# A nanobody against Sarcina 6-carboxytetrahydropterin synthase

## The starting design

The starting design is a 125-residue nanobody that sits on a patch of 6-carboxytetrahydropterin synthase from Sarcina, mainly through CDR2 and CDR3. All structures here are computed, and every effect on binding is a judgment from a predicted interface, not a measurement.

Target sequence: MNYQYKFKFYVSARHYSNIAGTPTILHPHTWELTLLLTTSNNQLIQFSYLESKISQYLKNFEQKSLNTLEVFINKNCTTEDIAYTFFEDLSNVVLKDDIVLDCLELSENPTRTFIVKR

Starting nanobody: QVQLVESGGGVVQTGDSLMLSCTVSGHTSSVGAVGWFRQTPRKQREFVAAILIEDGDTIYGNSVKGRFTVSRDNAKNMVYLRMNSLKPEDTAVYFCAVIEEISGPFRKPENYNYWGQGTQVTVSS

A model of the two together, with the target as the first chain:
């Protein structure tokens, strides 16, 4: 029997990006994040513990202009770039507890989701 | 139109602190961000710091991070650059500049729509 944990989070922030050489103006979004996590040896972990760790990381982005953050200074800051960055950073955050981030989905609206899988 | 006037420059000693002010006037409702740049006669303008007016988010150049702080007073239409632990290499003419619509990197001078005339800061050893 294999276990996975699934979480949903919301991050409200602003960004601009360059689309085909045409930059967008700094504007707000609320992104929905969906995370799938696997524990080592199917270890059971409290939902509140995992939620707290992930929320602590996401707090760094909440209500920020993402393009001002060090991690995005030299990036195009598209939904895809943001998803990739969150996937890499959160993978490292949870790896400290021997937890694997299997999948991250990032949506700027219900009709469009970018997915990063291991 | 937006007009910018820097003030607070002068001659100080290594290790001193100094605060520069940027007074923003004219069509101030159109201001998205204010940046600080500095220039010596033989170098390109170097990005120092910027602040987004609506939310107060800040960006710092690598050479000044931890020593300089940019802040804003929206009621007075002023932006400040507090410079601590000044070094001789901080000697330059300091300019404030405005971005109206934020759509590109803050470190690039070409993204700024209006510029002040500059104020001299000289740091003695």
């Amino acid at each position: 029997m294999n276990y996975q944990y699934k979480f949903k989070f919301y991050v409200s922030a602003r960004h601009y990006s360059n689309i085909a050489g045409t930059p967008t103006i700094l504007h707000p979004h609320t992104w929905e994040l969906t995370l799938l996590l696997t524990t080592s040896n199917n270890q059971l972990i409290q939902f509140s513990y995992l939620e707290s760790k992930i929320s602590q990381y996401l707090k760094n982005f909440e209500q920020k202009s993402l393009n001002t953050l060090e991690v995005f200074i030299n990036k195009n800051c598209t939904t895809e770039d943001i998803a990739y960055t969150f996937f890499e950073d959160l993978s490292n955050v949870v790896l400290k507890d021997d937890i694997v981030l299997d999948c991250l989905e990032l949506s700027e609206n219900p009709t469009r989701t970018f997915i990063v899988k291991r | 139109q937006v007009q910018l006037v820097e003030s607070g420059g002068g001659v100080v000693q290594t290790g001193d602190s100094l605060m520069l002010s940027c007074t923003v006037s004219g069509h101030t409702s159109s201001v998205g961000a204010v940046g600080w740049f500095r220039q010596t006669p033989r170098k390109q303008r170097e990005f120092v710091a910027a602040i987004l007016i609506e939310d107060g988010d800040t960006i710092y150049g690598n050479s000044v991070k931890g020593r300089f702080t940019v802040s804003r007073d929206n009621a007075k239409n002023m932006v400040y650059l507090r410079m601590n632990s000044l070094k001789p290499e901080d000697t330059a003419v300091y300019f404030c500049a405005v971005i109206e619509e934020i759509s590109g990197p803050f470190r690039k001078p070409e993204n700024y729509n209006y510029w002040g005339q500059g104020t001299q800061v000289t740091v003695s050893s």

Numbering is sequential along each chain, not by an antibody scheme. In the binder's CDR2, D55 and D57 each form a salt bridge with target R14 and hydrogen bond to target S65, while L52, D57 and I59 lie against target T68. In CDR3, I102 and G104 engage target Y16 and L26, and F106 also rests on T68. The binder's framework K65 pairs with target E70.

Each step makes one mutation in the binder and compares it with the baseline, the best design so far.

## The loops around target I73, T68 and Y16

In step 1, R107->P is predicted to make binding weaker. The CDR3 arginine only grazes target I73, yet with proline the nanobody cannot be placed reliably. So small a contact hardly explains this; proline may instead distort the loop by restricting its backbone.

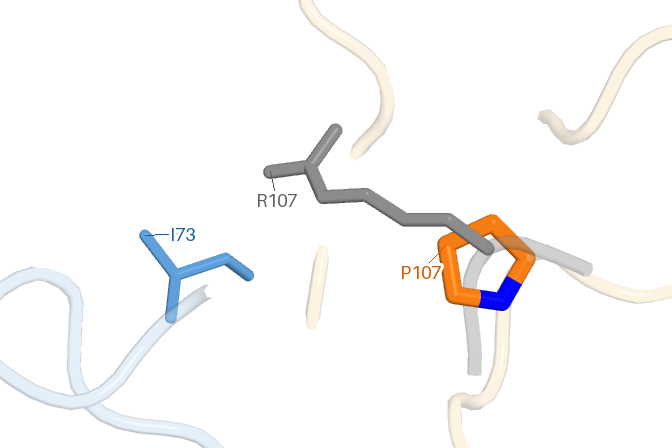
R107->P near target I73, with the old side chain gray, the new one orange and target residues blue. Throughout, dashed lines are the polar contacts of just the one model drawn; the discussion ignores those that don't recur across predictions.

Step 2 brings S103->Q, and predicted binding holds. The CDR3 serine brushes target Y16, P23, T24 and I25, whereas the longer glutamine settles against I25. There seems to be room for it but little to gain, so the baseline keeps serine.

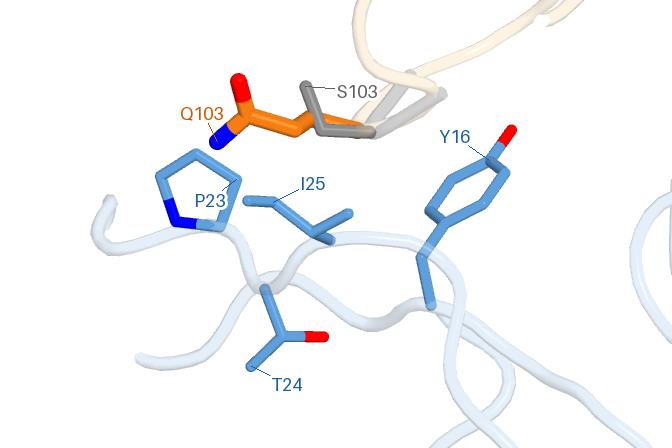
S103->Q with target Y16, P23, T24 and I25.

Step 3, T58->H, is likely a wash for predicted binding. Both side chains make only glancing contact with target T68, which suggests that this CDR2 position lies at the margin of the interface. Threonine stays.

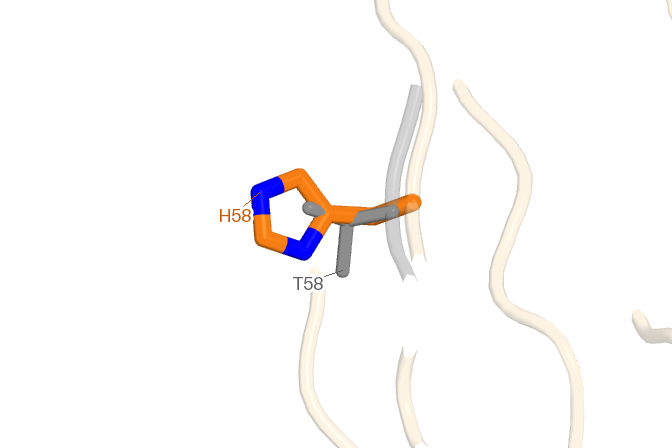
T58->H, with no target residue close enough to be drawn.

The modeled complex suggests that F106->S, step 4, greatly loosens binding. The phenylalanine ring in CDR3 lies against target T68, and the serine variant has no dependable pose. A small polar side chain probably cannot replace that broad nonpolar surface.

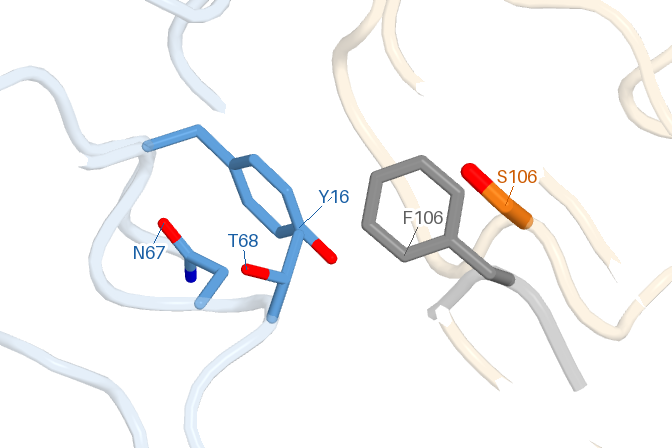
F106->S with target Y16, N67 and T68.

In step 5, G104->L makes computed binding far weaker. Glycine hydrogen bonds through its backbone to target Y16, but with leucine no convincing arrangement emerges. A large branched side chain may simply not fit where CDR3 comes this close to the target.

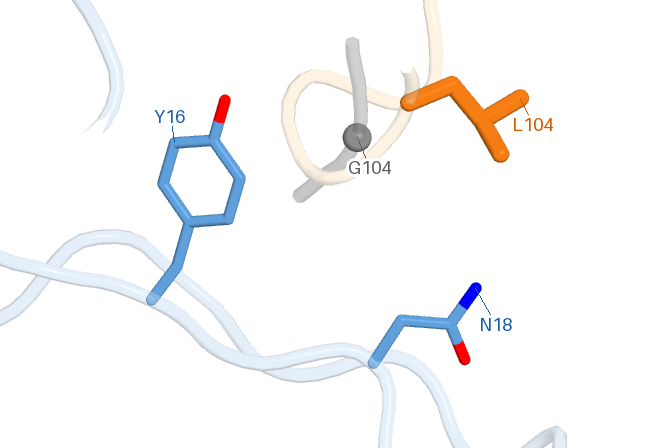
G104->L with target Y16 and N18.

## The face formed by target R14, S65 and T68

Step 6 concerns D55->Q, and predicted binding improves. The aspartate's salt bridge to target R14 and hydrogen bond to target S65 both disappear. Glutamine still lies against R14 and reaches target L26 as well, while the binder's D57 gains packing against S65. The longer, neutral side chain may fit better and relieve repulsion between two nearby aspartates. Q55 joins the baseline.

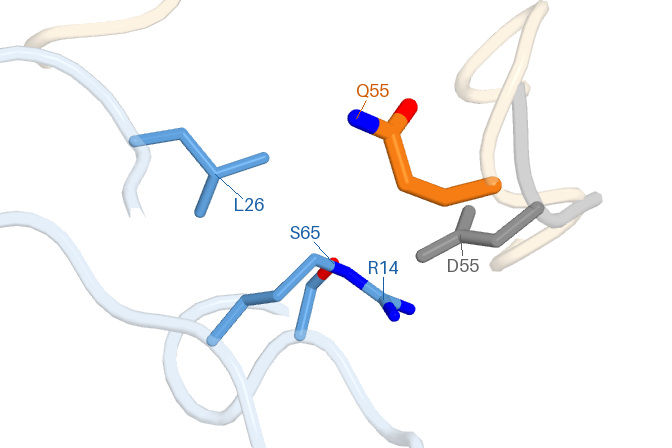
D55->Q with target R14, L26 and S65.

Step 7, F106->V, is likely a setback for predicted binding. In the new baseline the ring contacts both target Y16 and T68, and valine keeps no consistent contact with the target. Being hydrophobic appears insufficient without the size to span that gap.

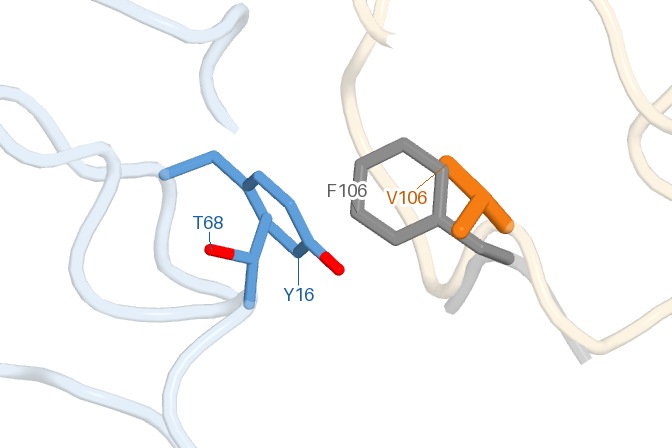
F106->V with target Y16 and T68.

In step 8, the model suggests that D57->W loosens binding sharply. This aspartate forms a salt bridge with target R14, hydrogen bonds to both the backbone and side chain of target S65, and packs against S65 and T68. Tryptophan leaves the pose uncertain, plausibly because a bulky ring cannot reproduce that polar network.

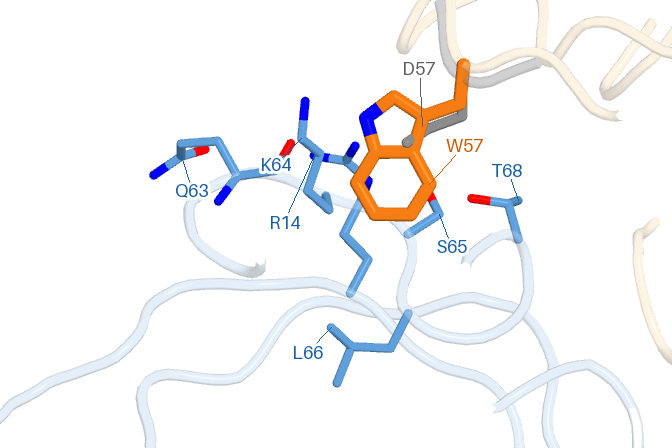
D57->W laid onto the earlier design's pose, with target R14, Q63, K64, S65, L66 and T68.

In step 9, D57->N is predicted to make binding much weaker. Asparagine has nearly the shape of aspartate, yet this variant also lacks a reliable pose. Bulk alone therefore cannot be the issue, and the carboxylate itself seems necessary beside target R14 and S65.

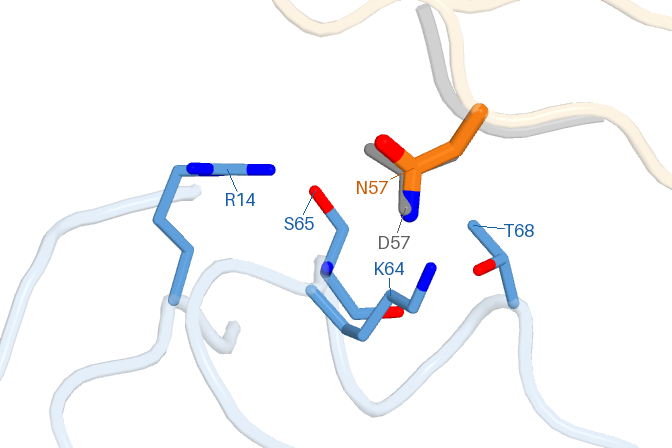
D57->N laid onto the earlier design's pose, with target R14, K64, S65 and T68.

## The target's loops at Y16, P23 to L26 and S65

Step 10 turns to S103->R, and computed binding holds. Serine rests on target I25 in this baseline; arginine keeps that contact, packs against target P23 and hydrogen bonds to its backbone. The extra contacts bring no clear gain, perhaps because ordering a flexible side chain has a cost. Serine remains.

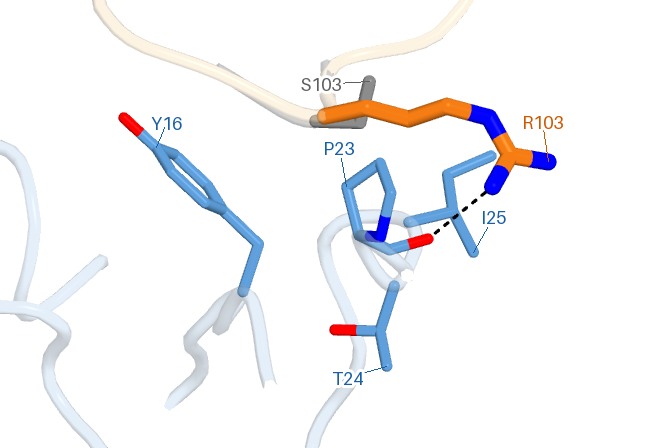
S103->R with target Y16, P23, T24 and I25.

Step 11, G104->A, is likely an improvement in predicted binding. The backbone hydrogen bond to target Y16 persists and alanine adds no new contact, so the contacts do not explain the gain. A methyl group may steady the loop while fitting a space too tight for leucine. A104 is carried forward alongside Q55.

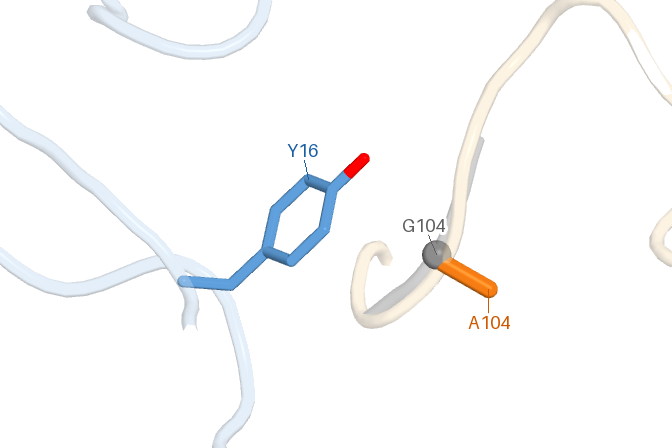
G104->A with target Y16.

The modeled complex suggests that D57->S, step 12, loosens binding severely. In this baseline the aspartate no longer shows a salt bridge to target R14, but it retains its hydrogen bonds to target S65 and its packing on S65 and T68. The serine variant cannot be placed with confidence. A short hydroxyl presumably cannot match the carboxylate as a partner for S65.

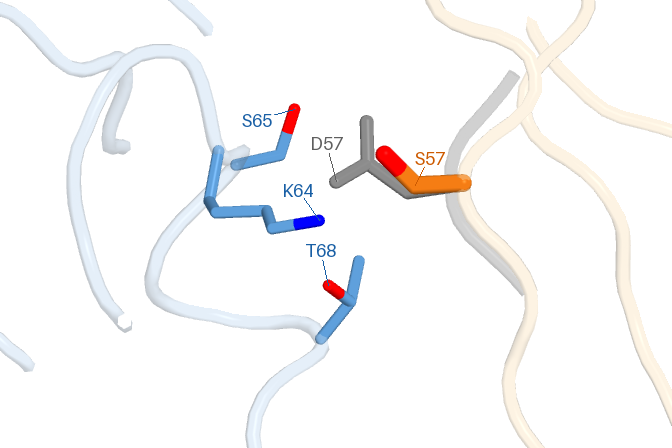
D57->S laid onto the earlier design's pose, with target K64, S65 and T68.

In step 13, I102->L leaves predicted binding about the same. Leucine gives up the packing on target Y16 but preserves both the packing on target L26 and the hydrogen bond between their backbones. The L26 contacts may thus matter more than side-chain branching. The baseline keeps isoleucine.

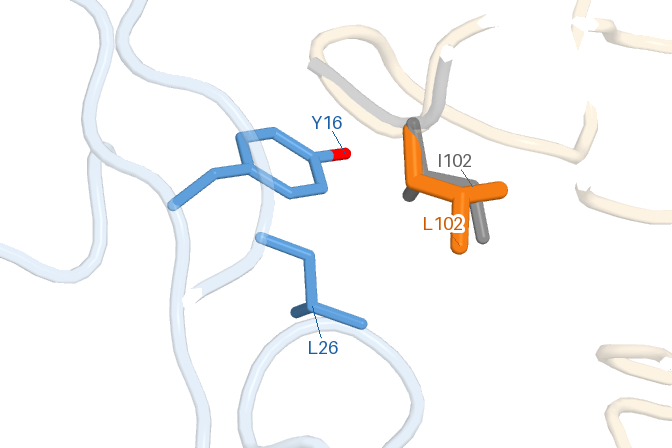
I102->L with target Y16 and L26.

Step 14 introduces S103->G, and modeled binding worsens. Serine's light touches on target Y16, T24 and I25 survive, with only the one on P23 lost. That says little about the cause; glycine may make CDR3 too flexible between its backbone hydrogen bonds at positions 102 and 104.

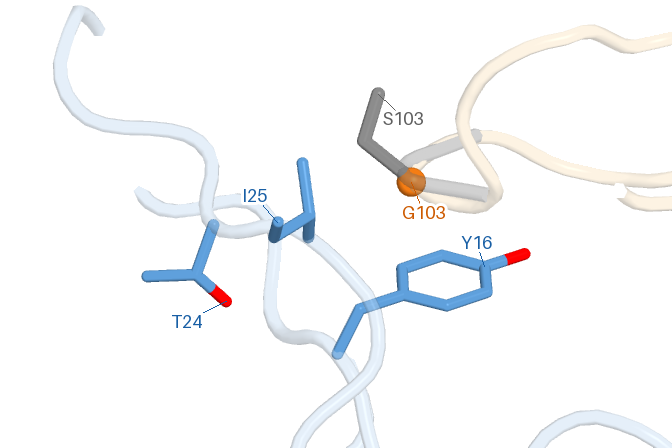
S103->G with target Y16, T24 and I25.

## Around target T68 and I25

Step 15, T58->I, is likely a wash for computed binding. Threonine skims target T68, and isoleucine makes no lasting contact. As with histidine, the side chain seems to contribute little, and threonine is retained.

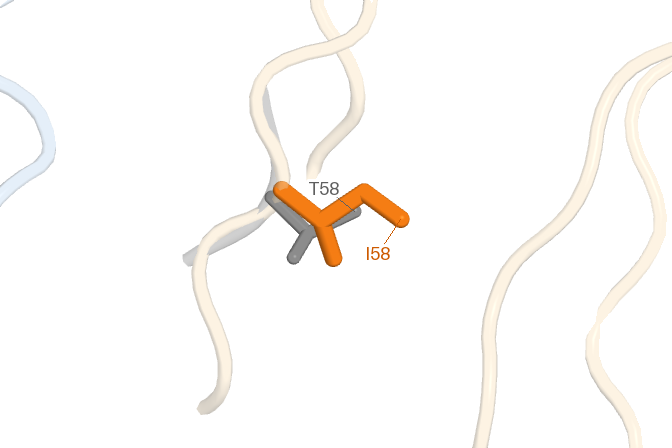
T58->I, with no target residue near enough to be shown.

In step 16, the model suggests that F106->D loosens binding greatly. The ring's packing on target Y16 and T68 shrinks to a faint contact with T68. Aspartate is short and charged, probably a poor match for a spot filled by an aromatic ring.

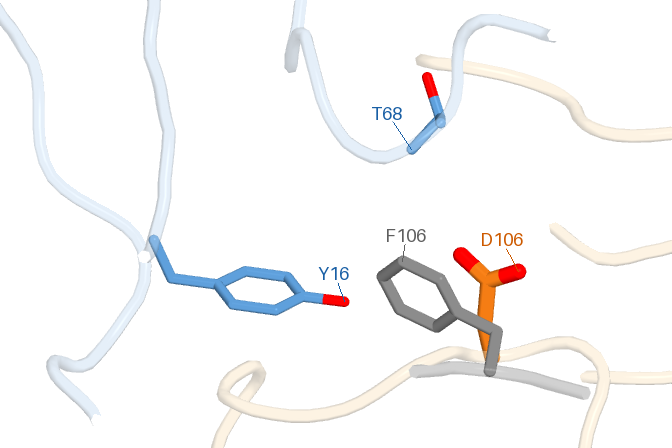
F106->D with target Y16 and T68.

In step 17, S103->E is expected to make binding far weaker. Glutamate packs against target P23 and I25, which serine only brushes, so lost contact is not the explanation. Since glutamine and arginine are tolerated, the negative charge is the likely problem, possibly because it sits near backbone carbonyls of the target loop.

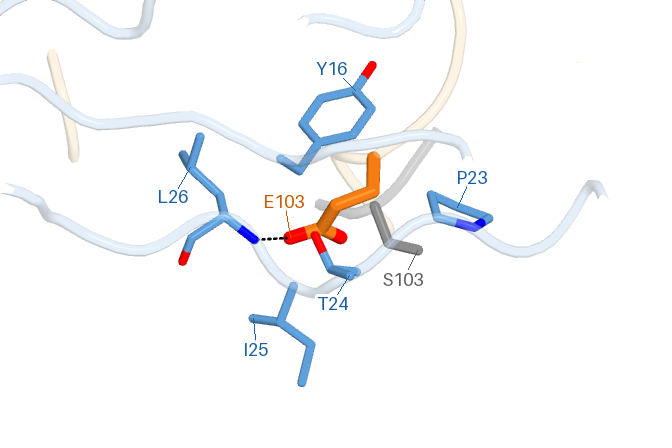
S103->E with target Y16, P23, T24, I25 and L26.

Step 18 concerns F106->R, and predicted binding worsens sharply. The phenylalanine's packing on target Y16 and T68 gives way to a complex with no trustworthy pose. Arginine has ample length, so the position appears to need nonpolar bulk as well as reach.

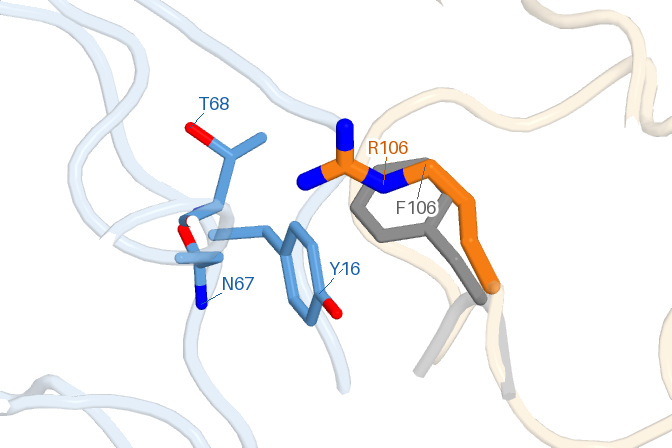
F106->R laid onto the earlier design's pose, with target Y16, N67 and T68.

## What this target wants

The best design carries D55->Q and G104->A. It is predicted to bind far better than the start, although its modeled interface is only moderately confident.

Best design: QVQLVESGGGVVQTGDSLMLSCTVSGHTSSVGAVGWFRQTPRKQREFVAAILIEQGDTIYGNSVKGRFTVSRDNAKNMVYLRMNSLKPEDTAVYFCAVIEEISAPFRKPENYNYWGQGTQVTVSS

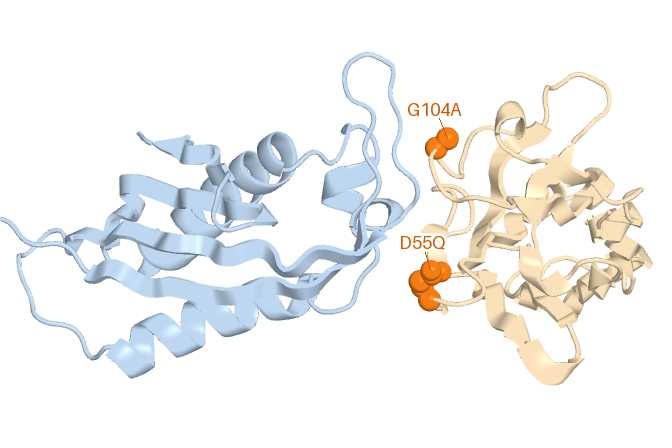
The whole final complex, with the target pale blue, the binder pale orange and side chains that differ from the start as orange spheres.

The predictions favor two anchors in the binder: aspartate at 57, hydrogen bonded to target S65, and phenylalanine at 106, spanning target Y16 and T68. Every replacement tried at either position fares worse, even asparagine at 57. At 55 they favor neutral glutamine against target R14 and L26, despite the loss of a salt bridge.

In CDR3, they favor isoleucine or leucine at 102 against target L26, and alanine at 104, where the backbone bonds to target Y16. Position 103 accepts serine, glutamine or arginine, and CDR2 position 58 is indifferent to the changes tried. The binder's L52 and I59 on target T68, E101 on target I25 and K65 paired with target E70 complete the modeled interface, though their importance is untested.

The predictions argue against leucine-sized bulk at 104, glycine or glutamate at 103, proline at 107, and any loss of the carboxylate at 57 or the ring at 106.